User: How does a small protein grip a surface that mixes tyrosine rings and prolines with charged and polar groups? That is the problem posed by this bacterial PBP domain-containing protein, and my starting point is an 80-residue minibinder.

Target: MKKLAFAATLIFSMMGAQNAMANGAISVLGDPCTAPLAQKLGEAFTKKTGKNVKVEAEACAAGIYKASQGDVNVGVSTHEVVLSYLPEGTVNTVIAKAPTVVLVNKNNPINDLKLQQLKDILAGKIKNWKEVGGKDLEIKNVLLQPCTTTIFSKSAAPFGKDIKRLVPDKPMNPVAGTNKMVESDEGAMGLQIYGYESADVKVLTVDDLLPDEKTFPAKYKFYQDYNVVTRTNADSDTKAFVDFAVSPEGQEIVASMKHIRIKK

Starting binder: MDLYKNNLKELEKEAEKFKKLLEKAKKGDRKALTDALFIFNAFEEAMYMVPPDSEKGKLIEEIYDELKKLLDEYQKKNRK

Backbone model:
Amino acid sequence: MKKLAFAATLIFSMMGAQNAMANGAISVLGDPCTAPLAQKLGEAFTKKTGKNVKVEAEACAAGIYKASQGDVNVGVSTHEVVLSYLPEGTVNTVIAKAPTVVLVNKNNPINDLKLQQLKDILAGKIKNWKEVGGKDLEIKNVLLQPCTTTIFSKSAAPFGKDIKRLVPDKPMNPVAGTNKMVESDEGAMGLQIYGYESADVKVLTVDDLLPDEKTFPAKYKFYQDYNVVTRTNADSDTKAFVDFAVSPEGQEIVASMKHIRIKK
Amino acid sequence: MDLYKNNLKELEKEAEKFKKLLEKAKKGDRKALTDALFIFNAFEEAMYMVPPDSEKGKLIEEIYDELKKLLDEYQKKNRK
């Protein structure tokens, strides 16, 4: 039963999944934004149970589609999961909320944006920092993390078509790349998962708020579900890993990463 | 799937593959729908990874807009 896709991603993913299964490891597929939490959960799970967890990173939604087809044991993603579009027997478990923050260059005097100002910047209606009380400097958007964009666009293209973007000459890890591009240009504005910013950039408040368990969900609203996708017929080790992620111990790891716990 | 690495001809080939898969999805093939969505999201990601004013960036955006329209029409029929 071989349907050879011409995608290099298919070949890479199949090798990764086969290696994990051969070693008895739980195979986890995520992306640069989701892999760090999955890695910490996997390390803690291994320490507790002796069961190995191997985390790989690919494109933002790859984990959803490959786990739903049984190609890996676990898919992790902040991309929207729509079960009616996936094979029957797909299970999604939300284990955290991942907040998105706005970064600017440390030399940018802006410390806060009103929500509508942020929306207008991303839509291209505001193009200069002076329009929001900053320097006479062009706004350059660093938008390297497609899954973070769903917070600000629900029905159309994620951003205005005429916004100025700052893109690296060569593709790079989007988490590190966002920090680097914002650090390198005084006019830069980037979107980043909270806690992943480097020391060399500045995190803005939005409506004078930062995300935490006190401001979520009523006040600070810029978050995405951290989805864990498995099959109904997942083996017992895989099910135990998902149970661990939502256990008190797993949820403390979630909190340690500045993610919002999914507690009742 | 790192479509931003593909040349222009390869990008158009992936767009045609999406369209064929979506036709199967319209006939109830849920696996084809999943495979189509994988391609669609790969174009979405590529759009963020390539300068939008480049030749490749313009092509990726044109393809994304076309595929989005087709997907929206499909989803509209399924939201009722």

Advisor: It has to cover the nonpolar patches while leaving polar groups with partners or access to water. The binder's second helix does most of the touching, running from target Tyr85 past Tyr65 to Pro146. All structures and binding effects here are computed rather than measured, and may be mistaken.

User: After Phe38Val, does the binder attach better?

Advisor: No, it is predicted to attach less well. Binder Phe38, in the second helix, rests against target Ala62, Tyr65 and Lys66. Valine reaches only Tyr65, so it probably covers too little of the patch. The starting design remains the current lead.

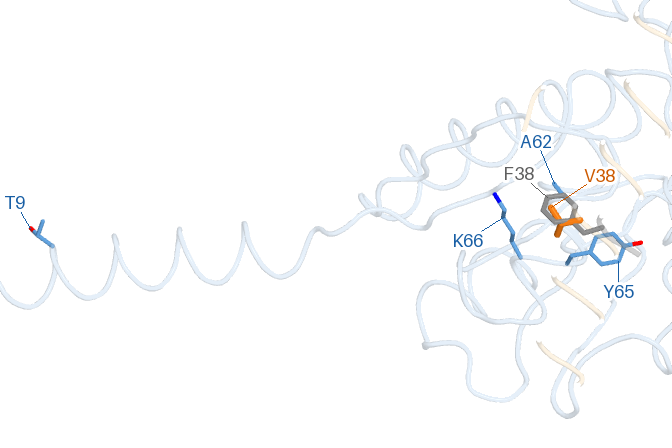
Phe38Val near target Ala62, Tyr65 and Lys66, with the old side chain gray, the new one orange and target residues blue. Dashes in these pictures mark polar contacts in a single prediction; the discussion ignores those that don't recur across predictions.

User: What is the expected effect of Phe38Tyr?

Advisor: It is expected to enhance binding. The ring keeps its contacts with target Ala62, Tyr65 and Lys66, and the residue gains a hydrogen bond to Glu58. Adding a hydroxyl without giving up aromatic packing is the likely advantage. This mutant becomes the current lead.

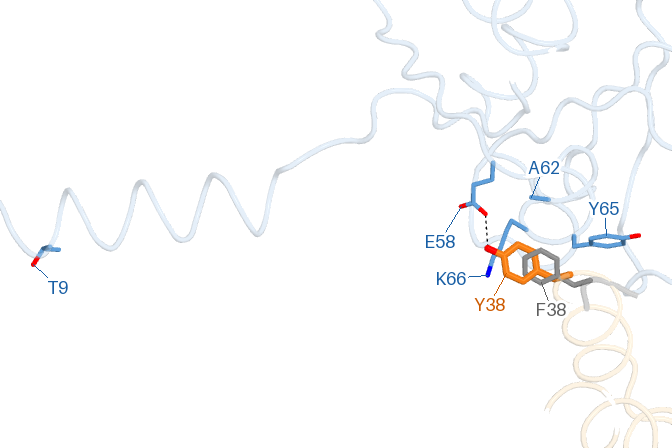
Phe38Tyr with target Glu58, Ala62, Tyr65 and Lys66.

User: Would swapping the current lead for the Tyr38Asp mutant be an improvement?

Advisor: No, a large setback is predicted. Aspartate touches only target Tyr65, losing Ala62, Lys66 and the hydrogen bond to Glu58. Like valine, it is much smaller than the ring, and its negative charge may also sit poorly near target Glu58. Tyrosine stays.

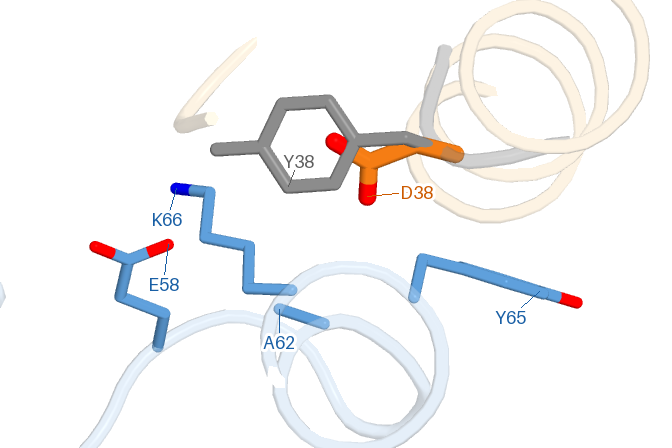
Tyr38Asp with target Glu58, Ala62, Tyr65 and Lys66.

User: Is Asp35Glu/Tyr38Leu/Tyr64Phe/Gln75Phe bad news for binding?

Advisor: Yes, predicted binding suffers, and the edits are dropped. Binder Leu38 keeps target Ala62 and Tyr65 but loses Lys66 and Glu58, while binder Glu35 gives up aspartate's hydrogen bond to target Gln69. In the binder's third helix, Phe75 settles against target Tyr85, and position 64 stays off the interface. Losing the ring at 38 fits the earlier results, though this mutant cannot isolate the cause.

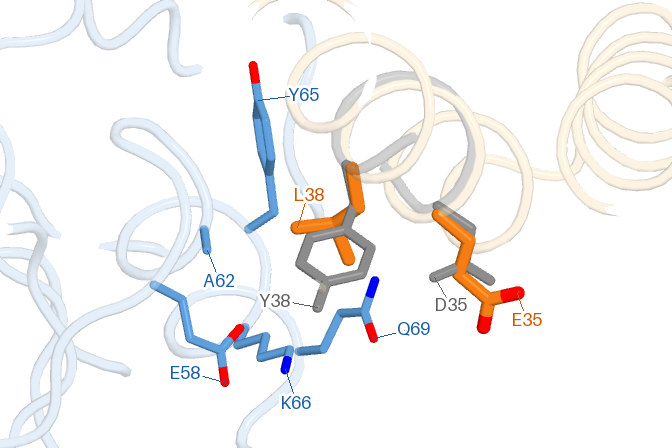
Tyr38Leu and Asp35Glu with target Glu58, Ala62, Tyr65, Lys66 and Gln69.

User: Is the Asn41Met/Gln75Trp version a better binder than the current lead?

Advisor: No, it is modelled as a far poorer binder and is set aside. Binder Asn41, midway along the second helix, hydrogen-bonds to the backbone of target Cys60 and Ala61. Methionine trades those bonds for packing against target Ala61, Tyr65 and His79. Binder Trp75 leans on target Tyr85, which loses its contact with binder Leu33. Lost polar bonds, crowding by tryptophan, or both could be responsible.

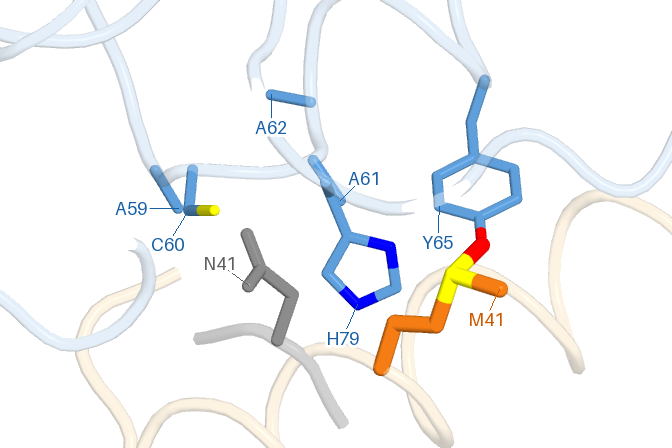
Asn41Met with target Cys60, Ala61, Tyr65 and His79.

User: If Leu37Ala/Gln75Lys were made, would binding suffer?

Advisor: No, it is predicted to improve, and both edits are carried forward. Despite its size, binder Ala37 still touches target Tyr65 and Tyr85. Binder Lys75 lies against Tyr85, which glutamine only grazed, and binder Asn41 gains a hydrogen bond to target Tyr65. The smaller residue may let the second helix seat more comfortably, but neither edit is tested alone.

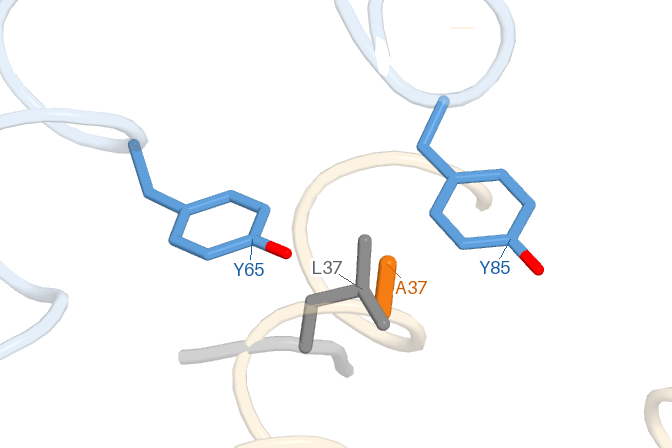
Leu37Ala with target Tyr65 and Tyr85.

User: Does the binder attach better after Lys31Ser/Glu45Leu/Glu61Asp/Leu71His?

Advisor: No, its computed attachment is weaker, so the current lead stands. Binder Leu45 touches target Cys60 and Pro146 just as glutamate did. Among the other binder residues, Ser31 loses a faint contact with target Gln69, His71 sits more closely on target Tyr85, and position 61 has no lasting partner either way. These small shifts do not explain the decline.

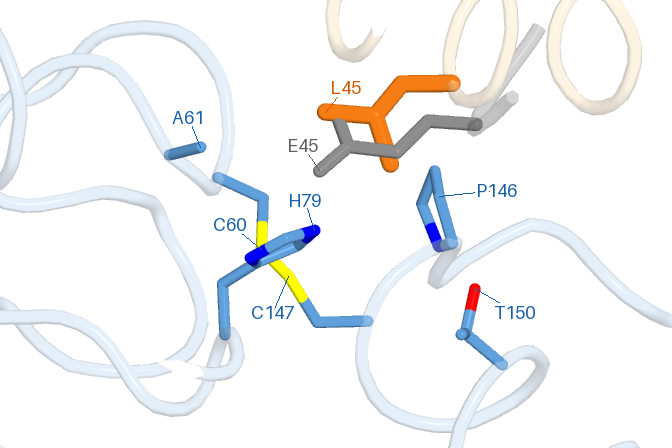
Glu45Leu with target Cys60, His79, Pro146 and Thr150.

User: What effect is expected from Asp2Gln/Asn41Leu/Glu44Lys/Tyr48Gly?

Advisor: It is expected to diminish binding greatly, and nothing is kept. Binder Gly48 removes the ring that lay against target Thr149 and Phe159, and glycine also tends to destabilize helices. Binder Leu41 loses the hydrogen bond to target Tyr65, binder Lys44 leaves target Thr150, and binder Gln2 no longer brushes target Ala59. With so much lost together, the blame cannot be divided.

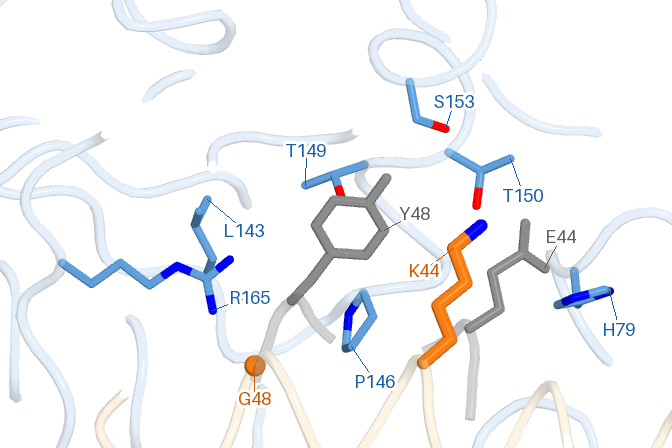
Tyr48Gly and Glu44Lys with target Leu143, Pro146, Thr149 and Thr150.

User: Would replacing the current lead with Arg30Glu/Leu33Ile/Glu61Ser/Leu71Ala improve matters?

Advisor: No, the prediction is a setback, so it is not adopted. Binder Arg30, near the start of the second helix, touches target Leu86 and hydrogen-bonds to its backbone, while glutamate does neither. Binder Ile33 only grazes target Tyr85, and binder Ala71 loses a faint contact with it. Binder position 61 still has no partner. The hold on this end of the site probably loosens.

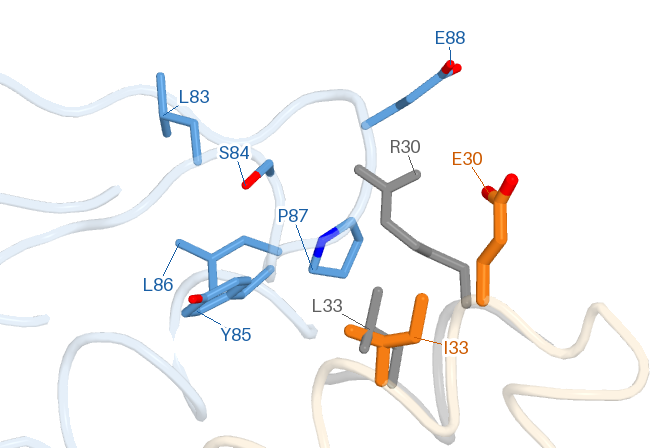
Arg30Glu and Leu33Ile with target Ser84, Tyr85, Leu86 and Pro87.

User: Does Lys5His/Glu44Arg/Val50Arg/Glu61Asp spell trouble for binding?

Advisor: Yes, modelled binding falls, and the current lead stays. Binder Arg44 trades packing on target Thr150 for a salt bridge to Glu80, but comes close to Lys154. Binder Arg50 bonds through its backbone to target Arg165, while bringing another positive charge beside it. Binder His5 gains target Pro171, binder Asp61 skims target Lys161, and binder Asp35 loses its bond to target Gln69. Charge repulsion may outweigh the gains.

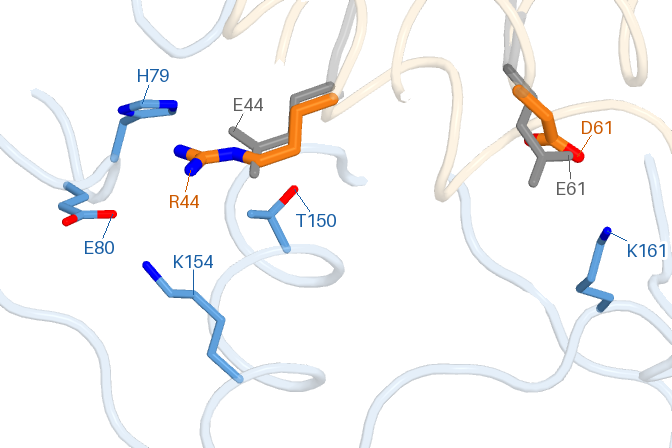
Glu44Arg and Glu61Asp with target Glu80, Thr150, Lys154 and Lys161.

User: Is the Asp2Lys/Arg30Lys mutant a better binder than the current lead?

Advisor: Yes, it is predicted to be the better binder, and it takes over. Binder Lys30 keeps arginine's contacts with target Leu86 and adds a hydrogen bond to the backbone of Ser84. Binder Lys2, in the opening loop, lightly touches target Glu58 and Ala59, where a positive charge may suit better than a negative one. Either edit could account for the gain.

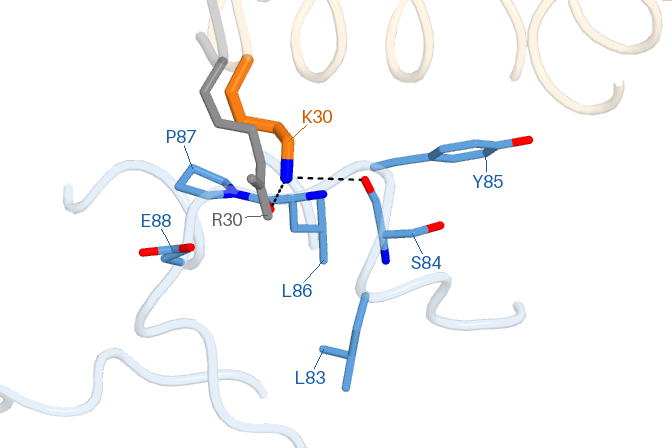
Arg30Lys with target Ser84, Tyr85 and Leu86.

User: Would binding suffer with Pro51His?

Advisor: No, it is expected to hold steady. In the loop after the binder's second helix, either residue rests on target Val167, which suggests some tolerance there. Binder Tyr38 loses contact with target Lys66 at no evident cost. The current lead is unchanged.

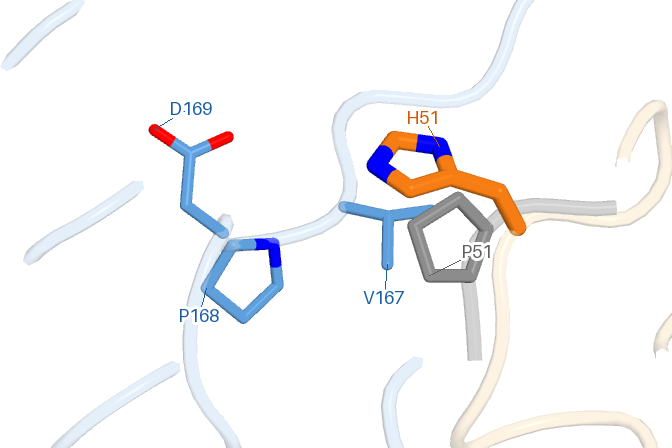
Pro51His with target Val167, Pro168 and Asp169.

User: With Leu33Ile alone, does the binder attach better?

Advisor: No, it is predicted to attach less well, so leucine stays. Both residues touch target Tyr85, but binder Lys30 loses its packing and hydrogen bond with target Leu86. Isoleucine branches closer to the backbone and may shift this end of the helix. New contacts, including a salt bridge from binder Lys75 to target Glu80, apparently do not compensate.

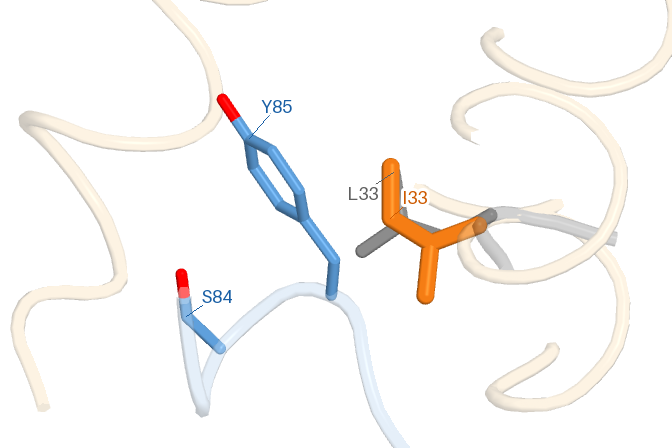
Leu33Ile with target Ser84 and Tyr85.

User: What should I expect from Asn41Asp/Tyr48Phe/Pro51His/Arg79Gly?

Advisor: It is expected to enhance binding, and becomes the current lead. Binder Asp41 keeps the hydrogen bond to target Tyr65 and adds contact with His79. Binder Phe48 preserves the packing on target Pro146 and Thr149 and its own backbone bond to Arg165, so the hydroxyl seems dispensable. Binder His51 only skims target Val167, and binder position 79 has no lasting contact before or after. Aspartate is a plausible contributor, but is never tested alone.

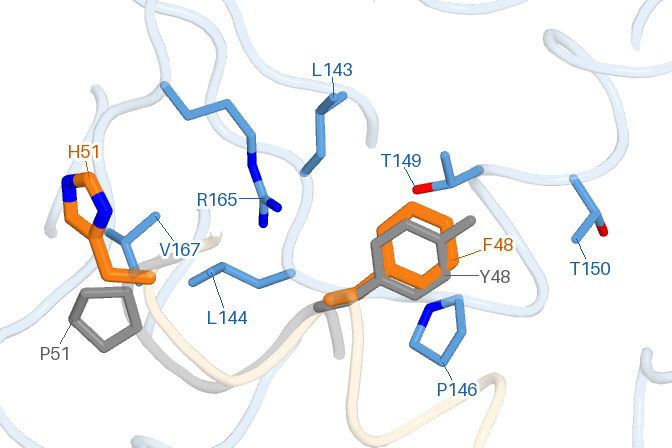
Tyr48Phe and Pro51His with target Pro146, Thr149, Arg165 and Val167.

User: Would switching to the Asn78Tyr mutant be an improvement?

Advisor: No, it is a lateral change in predicted binding and is not kept. Position 78, at the end of the binder's third helix, makes no stable target contact with either side chain, which probably explains the indifference.

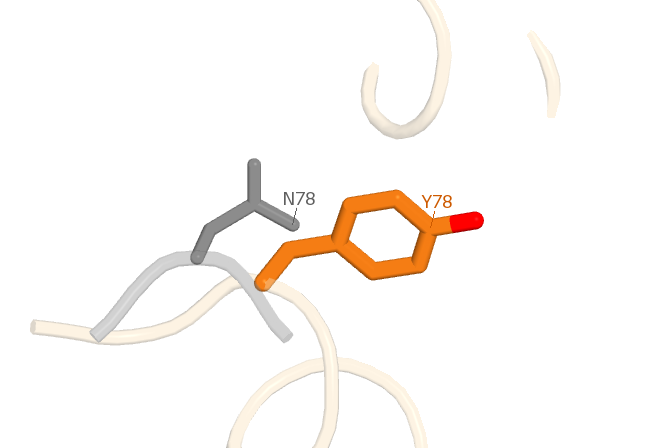
Asn78Tyr, with no target residue near enough to be drawn.

User: Is Phe40Arg bad news for binding?

Advisor: No, the prediction is neutral. Although it lies in the second helix, binder Phe40 has no regular target partner, and arginine merely brushes target Tyr85. Binder Lys30 gains a bond to the backbone of target Ser84, and binder His51 settles on target Val167, without a clear benefit. Phenylalanine stays.

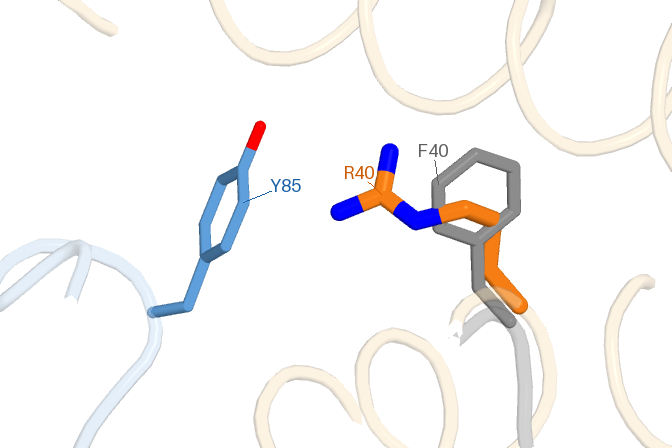
Phe40Arg with target Tyr85.

User: Which design comes out best overall?

Advisor: The one carrying Asp2Lys/Arg30Lys/Leu37Ala/Phe38Tyr/Asn41Asp/Tyr48Phe/Pro51His/Gln75Lys/Arg79Gly. It is predicted to bind far better than the starting design, and its interface is modelled with confidence.

Final binder: MKLYKNNLKELEKEAEKFKKLLEKAKKGDKKALTDAAYIFDAFEEAMFMVHPDSEKGKLIEEIYDELKKLLDEYKKKNGK

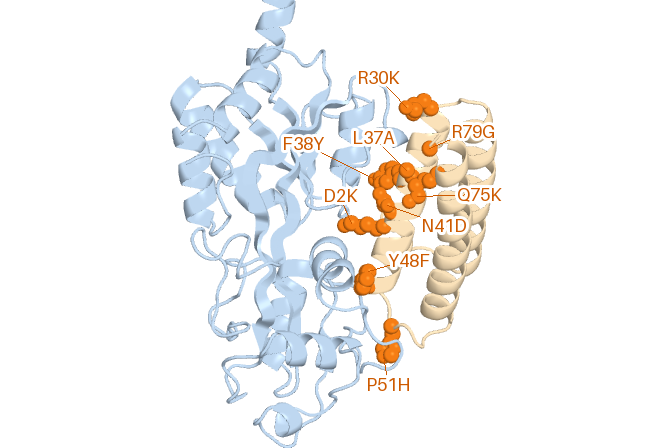
The whole final complex, with the target pale blue, the binder pale orange and side chains that differ from the start as orange spheres.

User: So what does this target want from a binder?

Advisor: The predictions favor a helix laid across target Tyr65 and Tyr85. The clearest preference is an aromatic ring at binder position 38, over target Ala62 and Tyr65. Tyrosine does best of those tried, although its hydrogen bond to target Glu58 is absent from the final model. Against target Tyr85, binder position 33 prefers leucine to isoleucine.

Grouped edits give less certain guidance. On the binder, they favor lysine at 30 to bond with the backbone of target Leu86, alanine at 37 together with lysine at 75 around target Tyr85, a short polar residue at 41 to bond with target Tyr65, and a ring at 48 over target Pro146 and Thr149. Binder Thr34 also sits centrally, bonding to the backbone of target Tyr85, but is never varied.

The predictions disfavor small or acidic replacements for the ring at 38. They also disfavor combinations that put an acid at 30, a hydrophobic residue at 41 or glycine at 48, or that bring positive charges at 44 and 50 close to target Lys154 and Arg165.